The target is dihydrofolate reductase from Halobacteria, the enzyme that reduces dihydrofolate to tetrahydrofolate. The site of interest spans two helical stretches and their neighbouring loops, and it mixes hydrophobic side chains with charged groups and accessible backbone.

Target sequence: MAGDSASSMEIALIAAVAENRVIGDDGGMPWHYPADLAHFKETTMGHPVIMGRVTYESIAGQLGGPLPGRTNVVVTRSGVDAPDEVVQVGSVDAAVEAAAEVAAETGAETAFVAGGATVYEAFLDRADRLVLTEVPGEPEGDTRFPERDPAAWTEVEREREGELSFVTYERR

Starting design, a 64-residue minibinder: RSLLEELFAFADENFPRSAPEFRAIVLDGSLSVAEKAQAIRERLGDDAEVAVLSLLFYEYVFNR

Modelled complex:
């Protein structure tokens, strides 16, 4: 299936985003919603997950290793200290290729992009879906999810859980 | 309800088989946050990812 896996694999950005688009502050999240942790795990399990170096280091520091059950694809030019099963790539194109290879081998149909802000920005034009957790409020923060043309995206699913909304947008 | 009560209600809903052990680890006053996180990683199997992140977010908020 040469070529078909890359052309048939969807790219989805997954993020928790406040009303003012804040996604983080000084290396951490400015909110605490454990339900989003469960949603992230359930949504991404078994899929390749693309992330930047800082995001990988934060996750690995907290978990004691990479995201289990998912191929971690880290976009970095300088490299990251990681186990051999973590795929390290130097570009967006190489990340997509690596994710497509994993998807072809495992039958996964989606590669998720888990941030941070620079990686979201780099992947937005390629993304087929946005899987967002809409967090209430306008916290202060130094990192934001990229702006997007709302006419380019259609809400296709929304589920409220407590104060959170889990929303899927598809590219028109 | 308190943040701690919310954490334990979350555990009961999301990893009910591990929730009693999670609660015991979280309430163990002899363990540092790092020791609690390590115990969760070692003992809660498939539940460890969500459990350890939930603890660390709770500690971040509680100590802020």
């Amino acid at each position: 299936m040469a070529g078909d896996s890359a052309s048939s694999m969807e790219i989805a950005l997954i993020a928790a985003v406040a009303e003012n688009r804040v996604i983080g502050d000084d290396g951490g999240m400015p909110w605490h919603y454990p339900a989003d942790l469960a949603h992230f795990k359930e949504t991404t399990m078994g899929h390749p997950v693309i992330m930047g170096r800082v995001t990988y280091e934060s996750i690995a520091g907290q978990l004691g290793g990479p995201l289990p059950g998912r191929t971690n694809v880290v976009v970095t030019r300088s490299g990251v200290d990681a186990p051999d099963e973590v795929v390290q790539v130097g570009s967006v194109d190489a990340a997509v290729e690596a994710a497509a290879e994993v998807a072809a081998e495992t039958g996964a149909e989606t590669a998720f992009v888990a941030g941070g802000a620079t990686v979201y920005e780099a992947f937005l034009d390629r993304a087929d879906r946005l899987v967002l957790t809409e967090v209430p409020g306008e916290p202060e923060g130094d990192t934001r999810f990229p702006e997007r043309d709302p006419a380019a995206w259609t809400e296709v699913e929304r589920e409220r859980e407590g104060e959170l909304s889990f929303v899927t947008y598809e590219r028109r | 309800r308190s943040l701690l009560e919310e954490l334990f209600a979350f555990a009961d809903e999301n990893f009910p088989r591990s929730a009693p052990e999670f609660r015991a680890i979280v309430l163990d006053g002899s363990l540092s946050v790092a020791e609690k996180a390590q115990a969760i990683r070692e003992r809660l199997g498939d539940d460890a990812e969500v459990a350890v992140l939930s603890l660390l977010f709770y500690e971040y908020v509680f100590n802020r």

Every structure and binding outcome here comes from computation, not from experiment.

The starting binder meets the target mainly through helix 4. Its V50, V52, L53, L56 and F57 cover a surface formed by target H32, L37, K41, Q62 and L63, while its E49 pairs with target R70. Elsewhere on the binder, F10 rests on target P34 and A35, R41 hydrogen-bonds to the backbone of target Q62 and L63, and the backbone of D46 bonds to target K41. Each round makes one or two replacements in the best design so far.

Round 1 evaluates F57Q. This binder is predicted to bind far more strongly than the starting design. On helix 4, the phenylalanine lies against target H32 and L37. Glutamine keeps the H32 contact and adds a hydrogen bond to the backbone of target Y33, while binder V50 gains contact with target A38 and binder V61 with target W31. A flexible amide probably suits this stretch of accessible backbone better than a rigid, nonpolar ring. F57Q is carried forward.

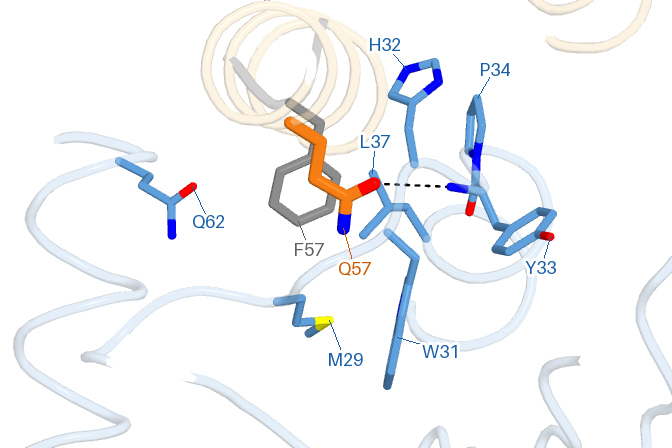
F57Q beside target H32, Y33 and L37, with the old side chain in gray, the new one in orange and target residues in blue. Only one of the repeated predictions is pictured each time, with dashes for its possible hydrogen bonds; some don't hold up in repeat predictions, and the text doesn't count them.

Round 2 puts R41T/E49M on the binder, and predicted affinity falls far below that of the best design so far. Before the change, R41 on helix 3 bonds to the backbone of target Q62 and L63, and E49 on helix 4 forms a salt bridge with target R70. The variant cannot be placed reliably on the target, so its contacts are unknown. Threonine lacks arginine's reach and methionine lacks glutamate's charge, but this round cannot separate their effects.

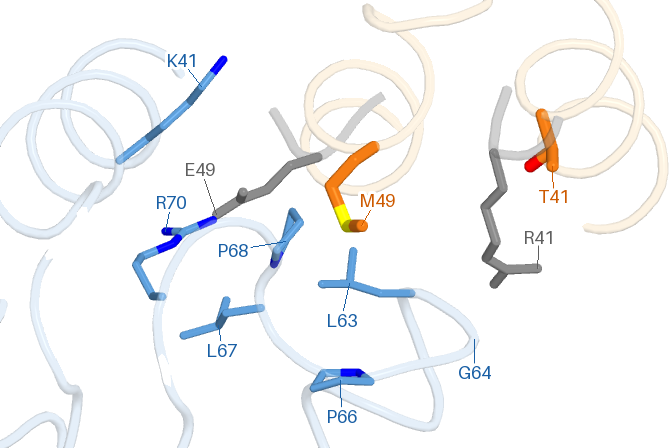
R41T/E49M near target K41, L63 and R70.

When L53Q is applied in round 3, binding is expected to weaken. L53 sits in the middle of helix 4, against target L37, Q62 and L63. Glutamine retains these neighbours and even adds a hydrogen bond to Q62. The likely cost is that of taking an amide out of water and placing it between two leucines, which the new bond does not repay. L53 stays.

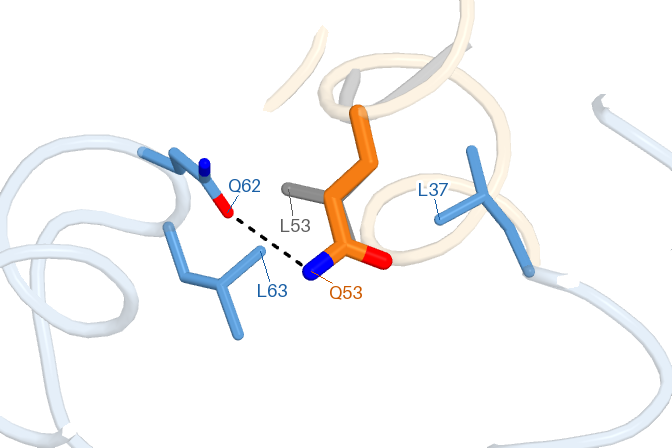
L53Q among target L37, Q62 and L63.

In round 4, note that E49M alone is expected to weaken the complex greatly. The glutamate lies along target K41 and L63 and pairs with R70, whereas the methionine variant has no dependable bound arrangement. Methionine could offer similar nonpolar contact, so the missing charge is the probable cause. This replacement is enough to produce a loss like that of round 2, which leaves the effect of R41T unknown.

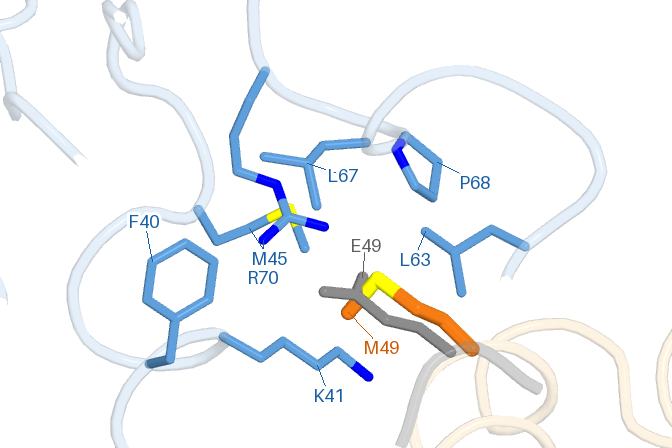
E49M near target F40, K41, L63 and R70.

The E21A variant of round 5 looks, by computation, neither better nor worse than the best design so far. Position 21 is on helix 2, and neither side chain makes lasting contact with the target. Binder L7 now meets target H32 and binder Y60 bonds to the backbone of target D25, but neither contact brings a clear benefit. E21 is retained.

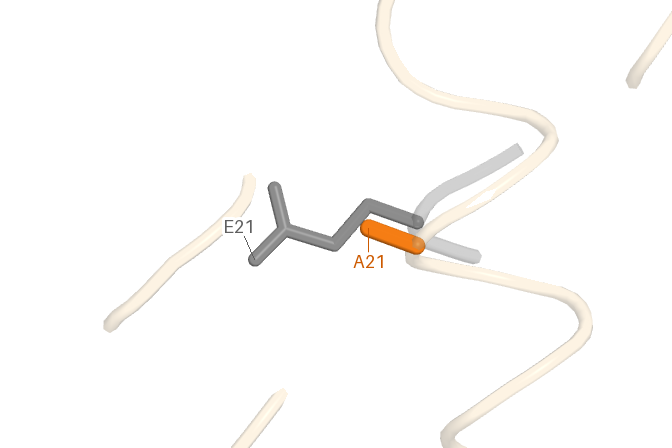
E21A, with no target residue close enough to be drawn.

Round 6 evaluates L56K/Q57I, which is predicted to bind far more weakly than the best design so far. Both positions are on helix 4. Residue 56 trades target Q62 for M29. Isoleucine at 57 touches target M29, H32, Y33, P34 and L37, but its side chain cannot bond to the Y33 backbone. Binder L53 gains target W31, while the contacts that V50 and V61 acquired in round 1 disappear. The helix may be seated less well, and either replacement could be responsible.

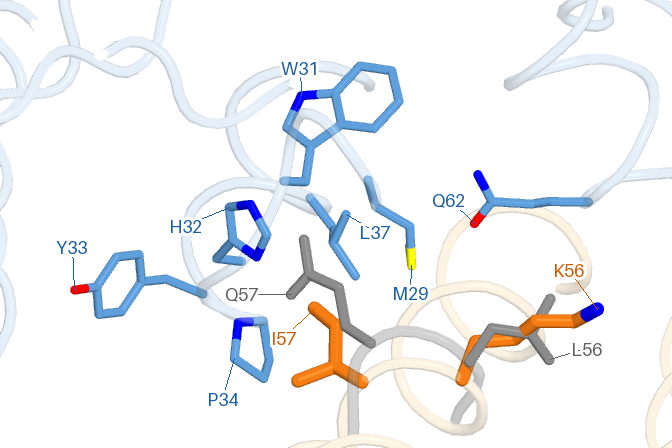
L56K/Q57I near target M29, H32, Y33 and Q62.

Round 7 places S54F on the binder, and modelled affinity drops sharply. The serine on helix 4 only grazes target H32, P34 and L37. Phenylalanine presses against H32 and P34, and binder F62 also reaches H32. These added contacts do not explain the loss, though the space may be too tight to take a ring without strain. S54 stays.

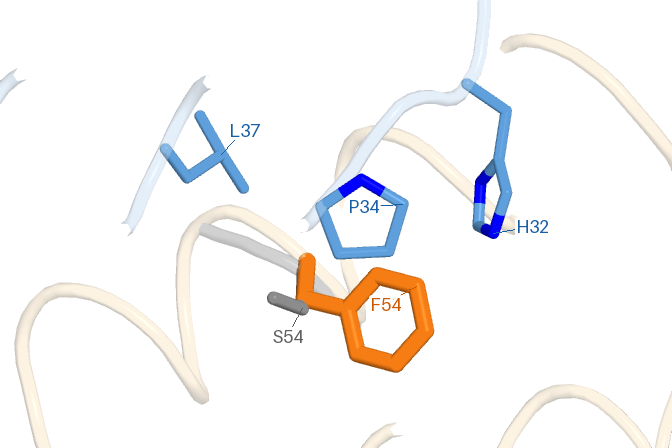
S54F beside target H32, P34 and L37.

When R41N/Q57M is applied in round 8, the computed hold on the target weakens greatly. The shorter asparagine on helix 3 keeps the bond to the backbone of target L63 but loses the one to Q62. Methionine at 57 spreads over target M29, W31 through P34, and L37, giving up the Y33 backbone bond. A nonpolar residue 57 again accompanies a poorer result, although the paired replacement prevents assigning it the blame.

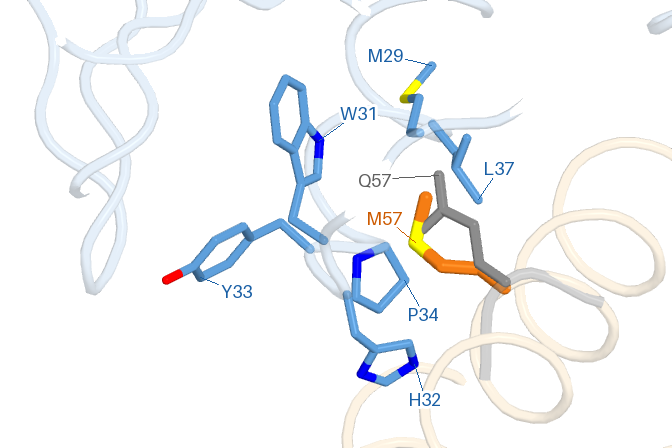
Q57M near target M29, W31, H32, Y33, P34 and L37.

In round 9, the V50Q variant looks like a far worse binder in the model. The valine on helix 4 fits against target L37, A38 and K41, while glutamine touches only K41. A compact hydrophobic side chain appears to match this face of the target helix better than a longer polar one. V50 stays.

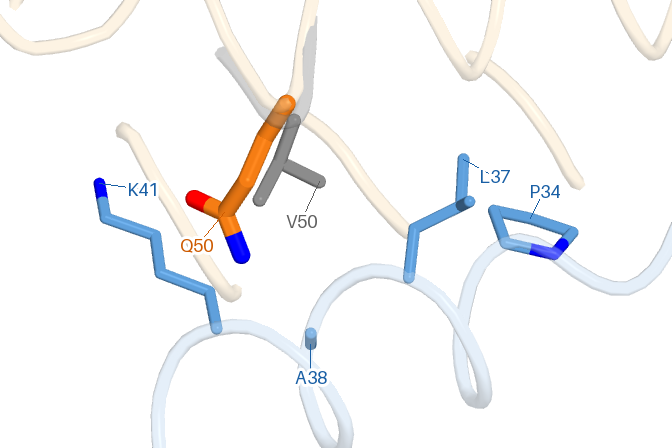
V50Q facing target P34, L37, A38 and K41.

Round 10 evaluates L7M. This binder is predicted to bind more strongly than the best design so far. From helix 1, leucine only brushes target H32, whereas the longer, more flexible methionine settles against it. Other contacts appear too: binder S54 hydrogen-bonds to H32, binder Y60 bonds to the backbone of target D25, and binder R64 forms a salt bridge with D25. The gain may reflect both the direct contact and better seating of helix 4. L7M is carried forward with F57Q.

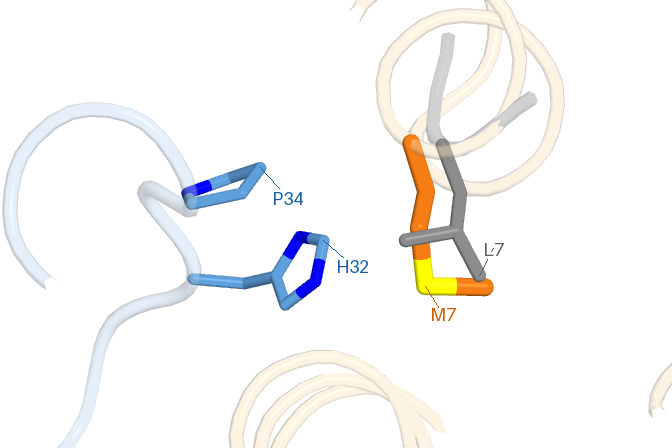
L7M beside target H32 and P34.

Round 11 introduces E49Q, and predicted affinity decreases steeply. Glutamine has nearly the shape of glutamate and can still hydrogen-bond, but it cannot form the salt bridge with target R70. As with methionine, no reliable complex emerges. So conservative a replacement is good evidence that the negative charge itself matters, and E49 stays.

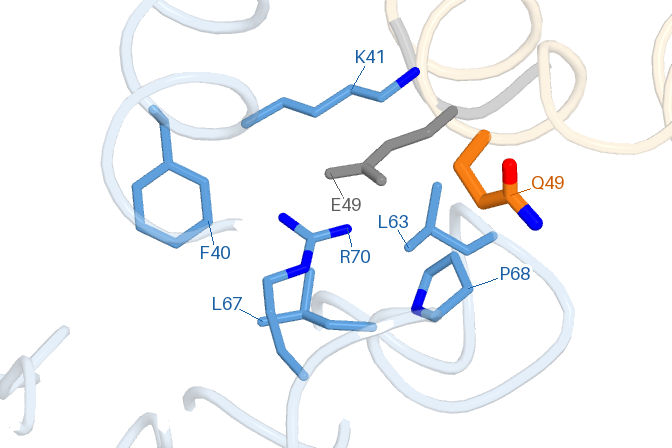
E49Q near target K41, L63 and R70.

When Y60R is applied in round 12, binding is expected to remain about the same. The tyrosine, late in helix 4, bonds to the backbone of target D25 and leans on M29. Arginine instead bonds to the backbone of target G27 and lies against G28, while binder R41 loses its bond to target L63. One way of holding the target loop seems to substitute for another. Y60 is retained.

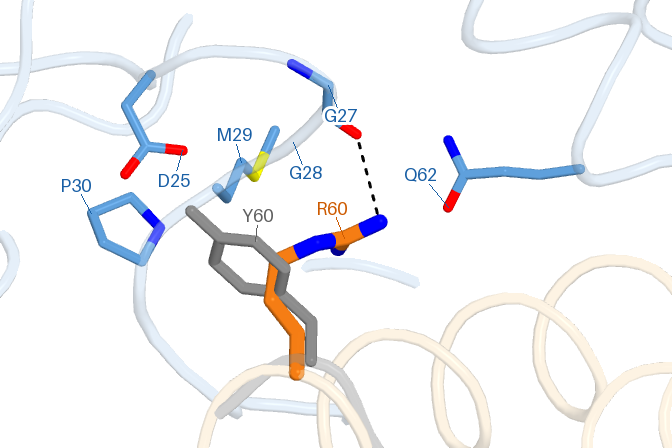
Y60R near target D25, G27, G28 and M29.

In round 13, V61A/R64L is expected to weaken the complex. V61 on helix 4 contacts target W31, and R64 at the binder's tail pairs with target D25. Neither new residue stays in touch with the target, and binder Y60 loses its bond to D25 as well. Alanine is probably too short and leucine has no charge to offer, but their shares of the loss are unresolved.

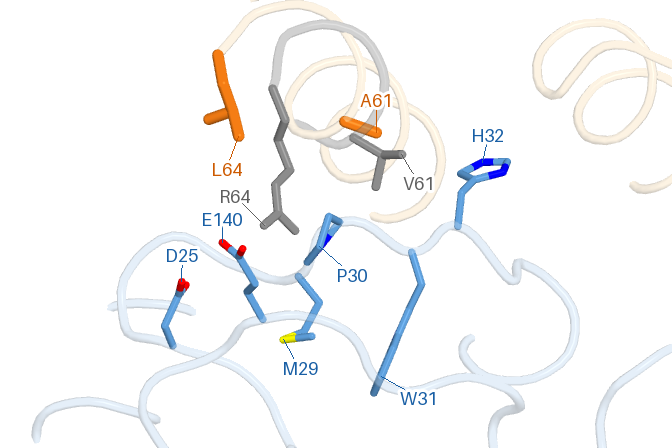
V61A/R64L near target D25, W31 and E140.

The V52L/Y60N variant of round 14 looks like a worse binder by prediction. On helix 4, residue 52 contacts target L63 whether it is valine or leucine. Asparagine at 60 exchanges the tyrosine's bond to target D25 and its packing against M29 for a bond to the M29 backbone. Binder R41 also loses a bond to the backbone of target G61. Shorter reach at 60 or extra bulk at 52 could account for the result, and neither is kept.

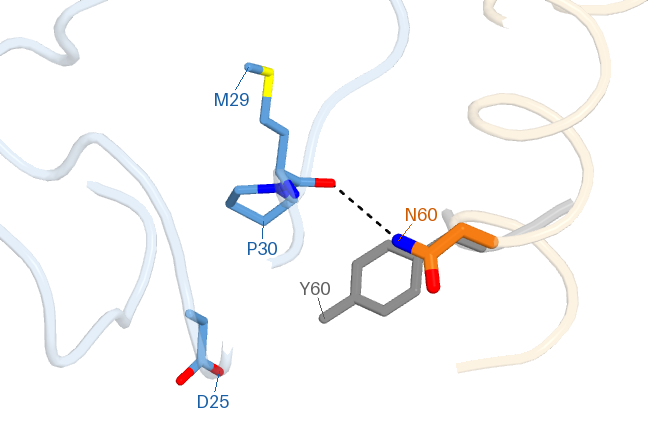
Y60N beside target D25, M29 and P30.

Round 15 evaluates L56F, which is predicted to bind about as strongly as the best design so far. Leucine and phenylalanine both rest on target Q62 from helix 4. Binder V52 gains contact with Q62, and binder R41 loses its bond to target G61. The position seems to have room for a larger hydrophobic group without rewarding it, so L56 stays.

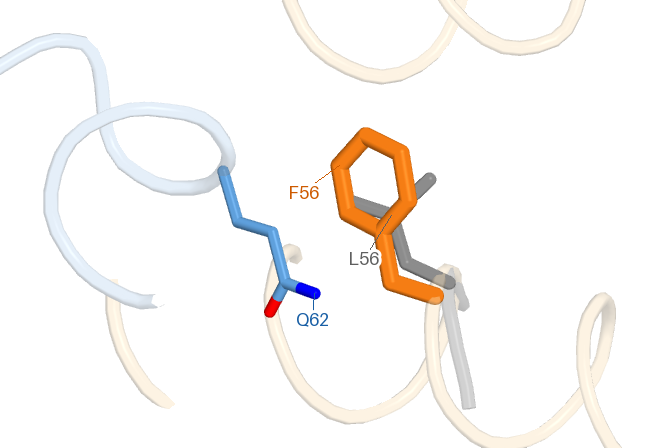
L56F beside target Q62.

Round 16 puts A11F/F15Y on the binder, and computed affinity increases. Neither A11 on helix 1 nor F15 in the following loop has a persistent target contact. Afterwards, F11 only skims target P34 and Y15 only skims target A38, while binder S54 loses a hydrogen bond to target H32. The contacts do not explain the gain. The rings might help support the binder's own fold, but that is conjecture, and neither can be credited alone. Both are carried forward.

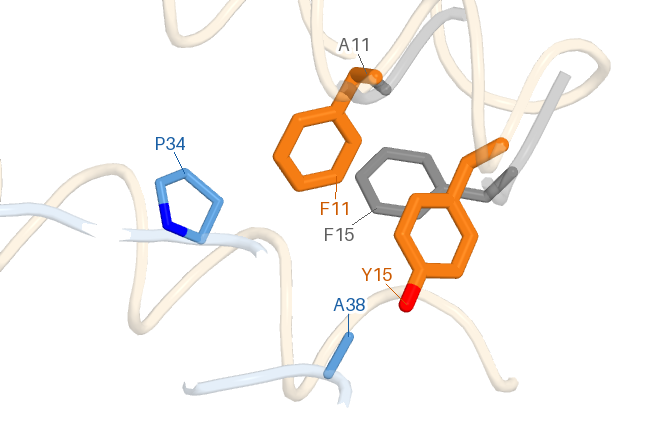
A11F/F15Y near target P34 and A38.

When Y60R is applied to this updated design in round 17, predicted binding is essentially unchanged. Arginine preserves the tyrosine's bond to the backbone of target D25 and its contact with G28, and it bonds to the M29 backbone instead of packing against that residue. As in round 12, either long hydrogen-bond donor appears to serve. Y60 stays.

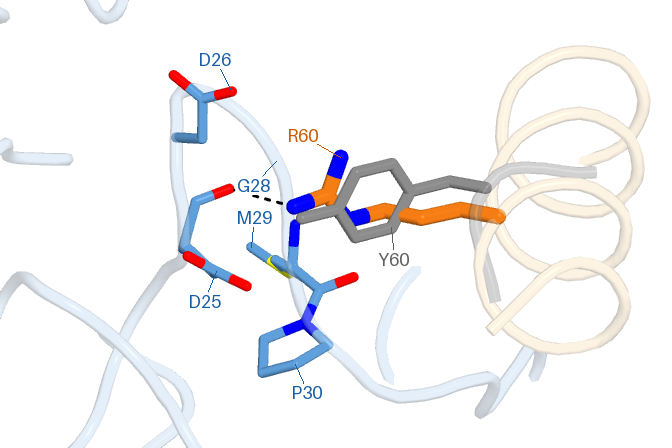
Y60R near target D25, G28 and M29.

In round 18, note that E49D/L56M is expected to weaken the complex. Aspartate keeps the salt bridge to target R70, adds one to target K41 and touches P68. Methionine at 56 meets target Q62 as leucine does, and binder R41 loses its bond to the target L63 backbone. The shorter acid may pull helix 4 out of its preferred position, but L56M could also contribute. Neither is kept.

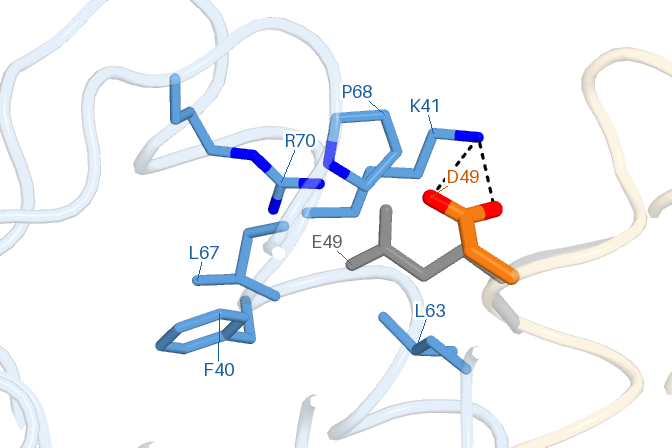
E49D near target K41, L63, P68 and R70.

The best design overall is that of round 16, which carries L7M/A11F/F15Y/F57Q. It is predicted to bind far more strongly than the start, and its interface is modelled with confidence.

Final sequence: RSLLEEMFAFFDENYPRSAPEFRAIVLDGSLSVAEKAQAIRERLGDDAEVAVLSLLQYEYVFNR

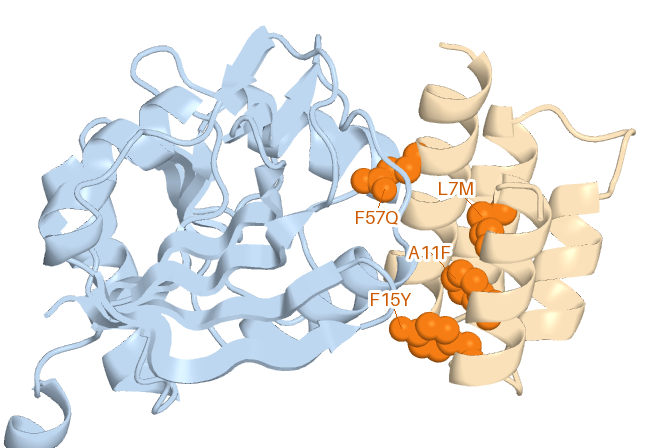
The whole final complex, with the target in pale blue, the binder in pale orange and the side chains that differ from the start as orange spheres.

For this target, the predictions favor a binder helix with an acidic anchor beside a hydrophobic patch. The anchor is E49, paired with target R70. The patch is V50, V52 and L53, covering target L37, A38 and L63, with leucine or phenylalanine at 56 against target Q62. Serine is preferred to a bulky ring at 54. Glutamine is the favored residue at 57, although in the final model it lies against target L37 without the earlier Y33 bond, so that bond may not be its whole advantage.

Around this core, the favored design has M7 against target H32, F10 on target P34 and A35, and the F11/Y15 pair at the edge. Binder R41 reaches the backbone of target G61 to L63. Toward the tail, tyrosine or arginine at 60 bonds to the target backbone, V61 meets target W31, and R64 pairs with target D25.

The predictions argue against neutralizing binder position 49, putting a polar amide at 50 or 53, placing phenylalanine at 54 or 57, and removing the contacts of 61 and 64 together. Added contacts alone are a poor guide, since several variants gain them and are still predicted to bind more weakly.